Side-chain swaps in a minibinder against a MarR-type protein

The surface that the binder came to cover, on an HTH marR-type domain-containing protein from unclassified Bacillota, was made of helices and neighbouring loops, with hydrophobic and polar side chains close together.

Target sequence: MFHRFHTDKDTEVIHRFMHNFKPRPRQSDLRPSEIMVLMMISHFVDQNKSSPFPSQISKALNLSRPAITPILNQLEKMGYITRQFDPIDRRKTRIVIQDKAMEAFRANCNMYQKQIDLLKEQMQDDFVLLLELMEKANTLLSNQTKENTDEESI

Starting minibinder, 91 residues: SKERKRLESILKLLKSFKSKIEKKGDDEETKKAVSVLSLMESVVEEALENGEDITYVLFRIFALLKRLKKKNPKAYALLQGFMKKLFSLFS

Folding the sequences together gives this model.
């Protein structure tokens, strides 16, 4: 219990929500080089409609094969990629990006994403209503703060 | 710091590539590609101001690229040169 001030319940509810919905800096288990490798693989698939060989990854990143291999090993260990034999030349492997990588990008692109995902999943249509009511409140609060004439005259 | 220098390099690349693309045309795909590059600039500028982690910046850049690919594949194709140069900054 807080004993600094006696506040009404409306204020307490708002403060609790703001505290619980605070932005969470994402501490990714991916290093910048690993993120770049995943981005490059995704880009390669978009351009070529096939997964790259390690040699194509090393060429695209201007890194030697010895430099790229530990990155690929770590990504595979973490479940972000798999190595799959090429159907045409089974002596070669292609590096296939996994759904876990796409999920990591989605979850880490927005500091609020984890809280949003939780609320969407648990509240369903009530979350849609919550967002609608927040937008209505935002409009009212923005009009009160901004002195509406300046932006409308431009 | 080393991360700050990398963020500054990414920002310089974004500005240079945006200028290059603007000179090549003003069709709708070019305007959309320029608009996405400007959003990426804002992401990097915010990170420099707030001291945010470069990994977060890379996630956001990637998200903008995937959304552009889905919404406007022709505009996304114009960013191939940017993607190649971005990858090389981490070599």
């Amino acid at each position: 219990m807080f004993h600094r001030f006696h506040t009404d319940k409306d204020t307490e509810v708002i403060h609790r929500f703001m505290h619980n919905f605070k932005p969470r800096p994402r501490q990714s288990d991916l290093r910048p080089s690993e993120i770049m490798v995943l981005m490059m693989i995704s880009h390669f698939v978009d351009q070529n409609k096939s997964s790259p060989f390690p040699s194509q990854i090393s060429k695209a990143l201007n890194l030697s094969r010895p430099a790229i291999t530990p990155i690929l090993n770590q990504l595979e260990k973490m479940g972000y990629i798999t190595r799959q034999f090429d159907p045409i030349d089974r002596r070669k492997t292609r590096i296939v990006i996994q759904d876990k990588a796409m999920e990591a990008f989605r979850a880490n692109c927005n500091m609020y994403q984890k809280q949003i995902d939780l609320l969407k999943e648990q509240m369903q249509d009530d979350f849609v209503l919550l967002l609608e009511l927040m937008e209505k409140a935002n409009t009212l609060l923005s009009n009160q703060t901004k002195e509406n004439t300046d932006e409308e005259s431009i | 710091s080393k991360e700050r220098k990398r963020l500054e390099s990414i920002l310089k690349l974004l500005k240079s590539f945006k200028s290059k693309i603007e000179k090549k045309g003003d069709d709708e795909e070019t305007k959309k590609a320029v608009s996405v590059l400007s959003l990426m600039e804002s992401v990097v500028e915010e990170a420099l101001e707030n001291g945010e982690d470069i990994t977060y910046v890379l996630f956001r850049i990637f998200a903008l690229l995937k959304r552009l690919k889905k919404k406007n594949p022709k505009a996304y194709a114009l960013l191939q040169g940017f993607m190649k140069k971005l990858f090389s900054l981490f070599s």

Nothing here was measured: the complexes were modelled, and each effect on binding was computed from those models.

The first design put glutamate in place of the binder's Leu58 and isoleucine in place of its Phe87, and the predicted effect was neutral. These positions lay in the third and fourth helices. Neither this binder nor the starting one could be placed reliably on the target, and the start was retained.

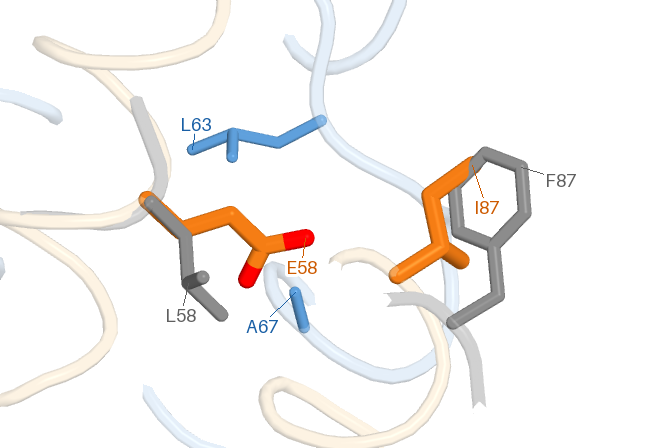
Glutamate in place of Leu58 and isoleucine in place of Phe87, with the old binder overlaid on the new pose, old side chains gray, new ones orange, and target Leu63 and Ala67 blue. Throughout, dashed lines are the polar contacts of just the one model drawn; the text follows the consensus of the predictions, so the two can differ.

Alanine in place of Phe87 was expected to hurt. It removed a large hydrophobic side chain, but without a dependable pose no contact could explain the loss.

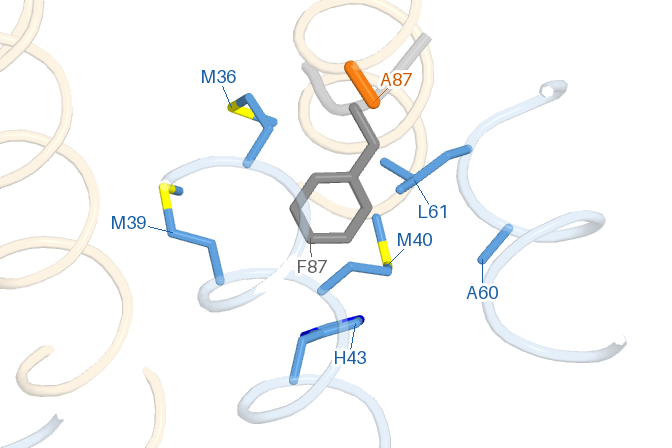
Alanine in place of Phe87, with target Met36, Met39, Met40 and Leu61.

For threonine in place of Gln80 with asparagine in place of Met83, the predicted effect was negative. Placement remained uncertain, leaving the cost of these fourth-helix swaps unexplained. The start was still the best design so far.

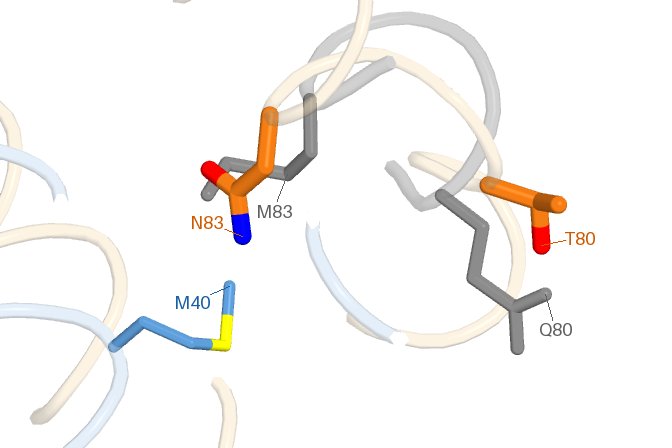
Threonine in place of Gln80 and asparagine in place of Met83, overlaid with target Met40.

Asparagine in place of Arg60, in the third helix, was expected to help. A credible pose emerged, with Asn60 resting against target Cys109 and hydrogen-bonding to the backbone of target Asn110. A short, neutral amide probably suited this loop better than a long, charged arginine. The swap was carried forward.

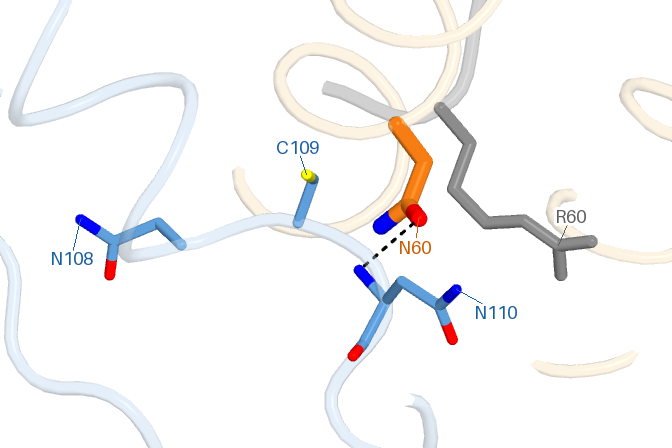
Asparagine in place of Arg60, with target Asn108, Cys109 and Asn110.

Arginine in place of Lys66 made no appreciable predicted difference. From the third helix, lysine had formed a hydrogen bond to target Ser42 and a salt bridge to target Asp46, whereas arginine lay against target Met102. Packing may have offset the lost polar contacts. Lysine stayed.

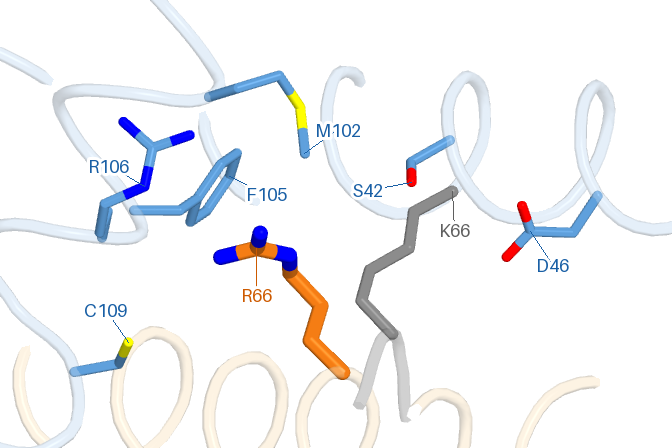
Arginine in place of Lys66, with target Ser42, Asp46 and Met102.

Glutamate in place of Gln80 was expected neither to help nor to hurt. The position traded a hydrogen bond to target Gln47 for one to target His43, while binder Phe62 lost touch with target Met102. The exchange seemed roughly even and was not kept.

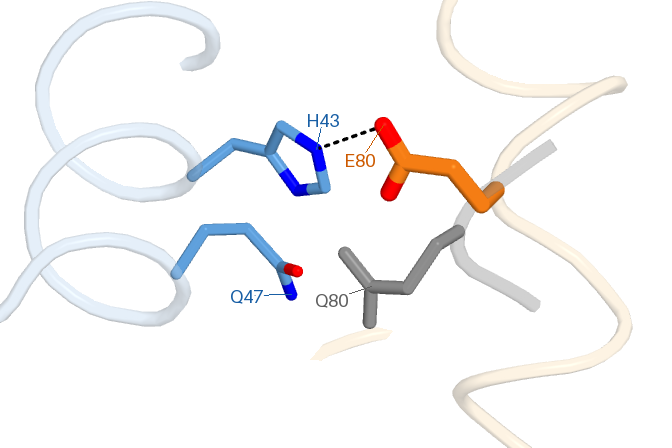
Glutamate in place of Gln80, with target His43 and Gln47.

The next design combined leucine in place of Phe59 with glutamate in place of Lys66, for a neutral predicted effect. From the third helix, phenylalanine had reached the target's Ser28, Leu30, Ile35, Phe105 and Asn108; the smaller leucine kept Ile35 and Phe105 and added Cys109. Glu66 gave up the salt bridge, but still bonded to target Ser42 and also met target Met102. Neither swap was adopted.

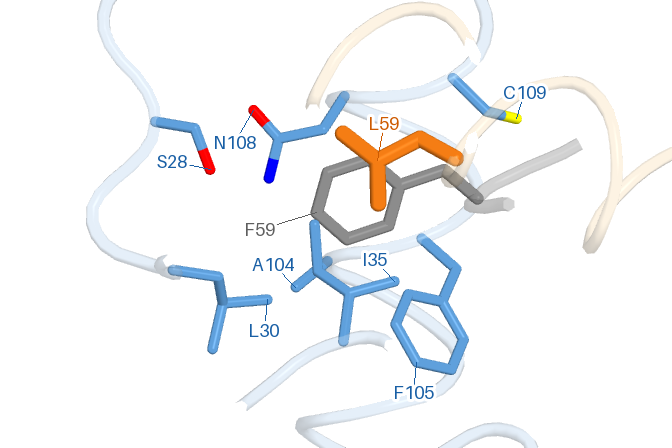
Leucine in place of Phe59, with target Leu30, Ile35, Phe105 and Cys109.

With tyrosine in place of Glu52 and proline in place of Asp53, the predicted effect was positive. Neither acidic loop residue had made a lasting contact. Now Tyr52 lay against target Pro23 and Pro25, and Pro53 also met Pro25. Rings pack well against proline, which may explain the gain, although this design could not divide the credit. Both swaps were kept.

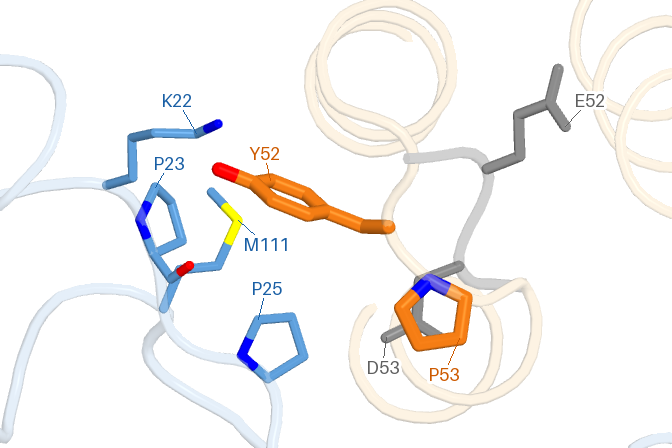
Tyrosine in place of Glu52 and proline in place of Asp53, overlaid with target Pro23 and Pro25.

Isoleucine in place of Phe62, together with asparagine in place of Met83, was expected to hurt greatly. Phe62, in the third helix, had touched the target's Met39, Ser42, Met102 and Phe105; isoleucine reached only Met39. Met83 had rested on target His43, while asparagine merely grazed target Met36 and Met39. The binder shifted, gaining contacts with target Ser28 and His43 but losing others with Pro32 and Ile35. Reduced hydrophobic packing was a plausible cause, though neither swap could be blamed alone. Both were dropped.

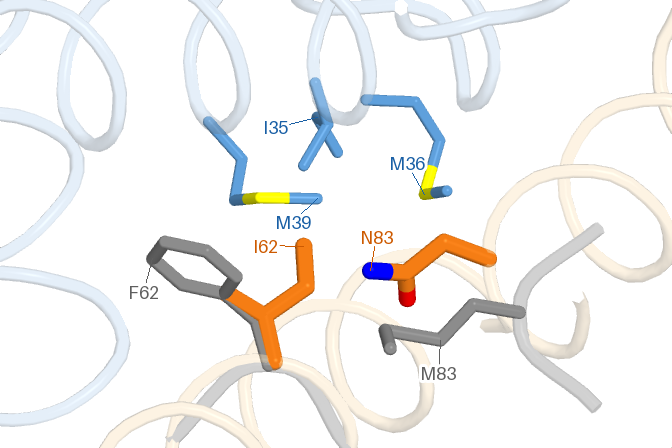
Isoleucine in place of Phe62 and asparagine in place of Met83, overlaid with target Ile35, Met36 and Met39.

Serine in place of Thr55, in the third helix, had a positive predicted effect. Threonine had sat against target Pro32 and Ile35, whereas serine only brushed target Arg26, Ser28 and Ile35. The pose moved: binder Asn50 bonded to target Lys22, binder Asn60 bonded to the backbone of target Asn108, and binder Phe59 reached target Met39. Some packing against target Leu30, Pro32 and Ser42 disappeared. Removing a methyl group perhaps let the binder settle more favorably, and this became the best design so far.

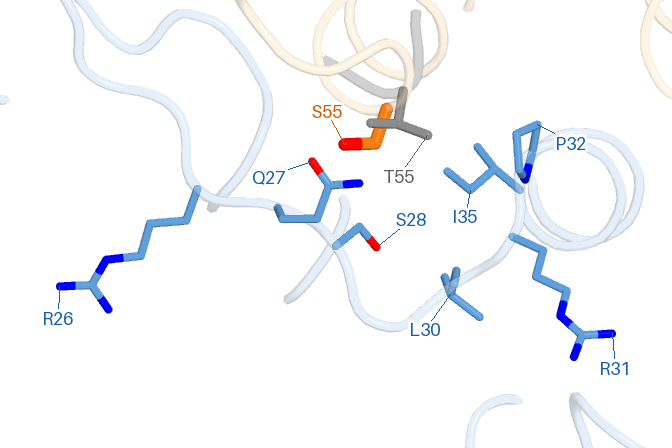
Serine in place of Thr55, with target Arg26, Ser28, Pro32 and Ile35.

On this background, arginine in place of Lys66 left the prediction essentially level. Either positive side chain paired with target Asp46, and added packing between binder Glu46 and target Tyr112 brought no evident benefit. Lysine was retained.

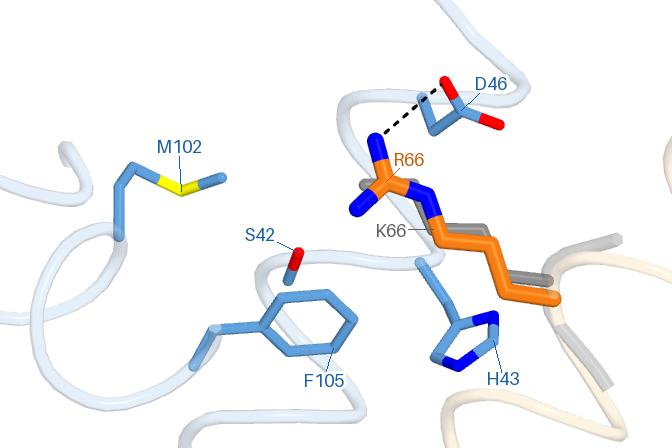
Arginine in place of Lys66, with target Ser42, His43 and Asp46.

For alanine in place of Pro53, the predicted effect was strongly negative. Proline had nestled against target Pro25 and Gln27; alanine held no consistent contact, and binder Glu46 lost its hydrogen bond to target Tyr112. Proline, which stayed, probably supplied both a packing surface and a stiffer loop.

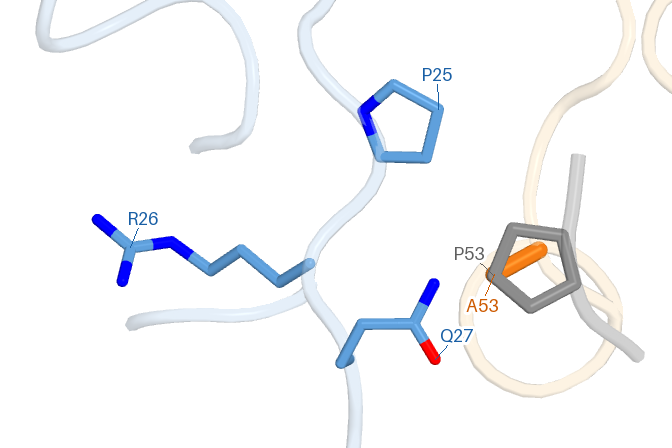
Alanine in place of Pro53, with target Pro25, Arg26 and Gln27.

Aspartate in place of Lys69 and isoleucine in place of Met83 were together expected to help. In the third helix, Asp69 preserved lysine's packing against target His43 and Gln47 and its hydrogen bond to Gln47, and added one to His43. Met83 had contacted target Met40, while isoleucine only skimmed target Ala60 and Leu61. Binder Phe59, Phe62 and Lys66 gained target Cys109, Met40 and His43 respectively, and binder Leu58 lost target Ile35. A short carboxylate may have suited the histidine, but neither swap was tested alone. Both were carried forward.

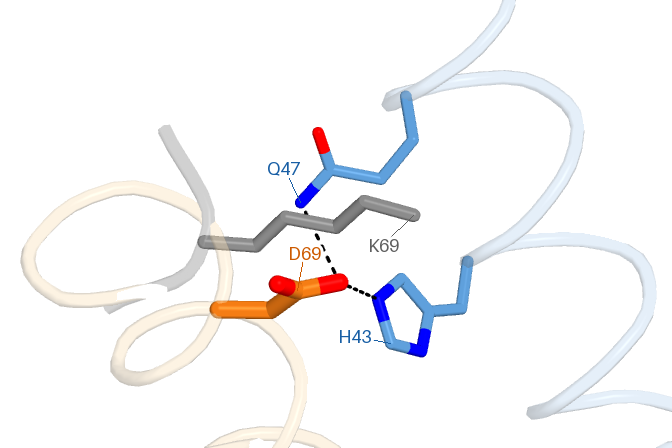
Aspartate in place of Lys69, with target His43 and Gln47.

Arginine in place of Lys66, now alongside Asp69, had a neutral predicted effect. It reproduced lysine's hydrogen bond to target Ser42 and packing against target His43 and Asp46, apparently adding nothing, and was set aside.

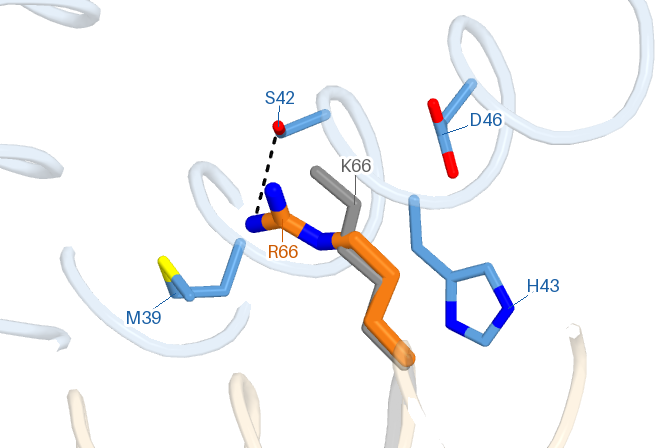
Arginine in place of Lys66, with target Met39, Ser42, His43 and Asp46.

Asparagine in place of Asp26 with glutamine in place of Lys84 was expected to change little. Binder loop position 26 had no regular target partner either way, and in the fourth helix glutamine met target Leu61 and Asn62 just as lysine had. Neither swap was kept.

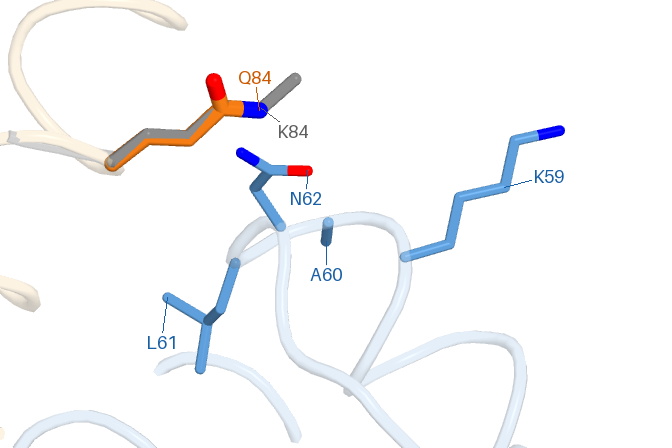
Glutamine in place of Lys84, with target Leu61 and Asn62.

The best design overall carried Tyr52, Pro53, Ser55, Asn60, Asp69 and Ile83. It was predicted to be far better than the start, with a confidently modelled interface.

Final sequence: SKERKRLESILKLLKSFKSKIEKKGDDEETKKAVSVLSLMESVVEEALENGYPISYVLFNIFALLKRLDKKNPKAYALLQGFIKKLFSLFS

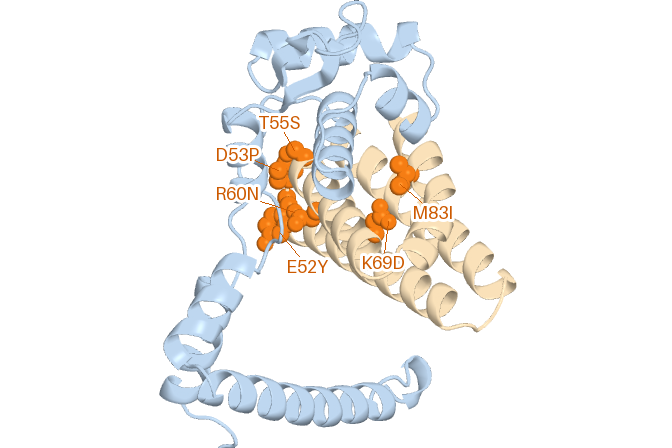
The whole final complex, with the target pale blue, the binder pale orange and side chains that differ from the start as orange spheres.

The predictions favored a hydrophobic centre, with binder Phe59 and Phe62 covering target Ile35, Met36, Met39, Met40 and Phe105, and binder Leu58, Leu86, Phe87 and Phe90 gathered around target Met36. Around it, they favored rings at binder positions 52 and 53 against the target's proline-bearing loop, a small serine at 55, and an amide at 60 able to bond to target backbone. Aspartate at 69, facing target His43 and Gln47, was favored in company with isoleucine at 83, while position 66 tolerated several long, charged side chains. The swaps to avoid, by these predictions, were alanine at 53 or 87, and asparagine at 83 paired with either isoleucine at 62 or threonine at 80.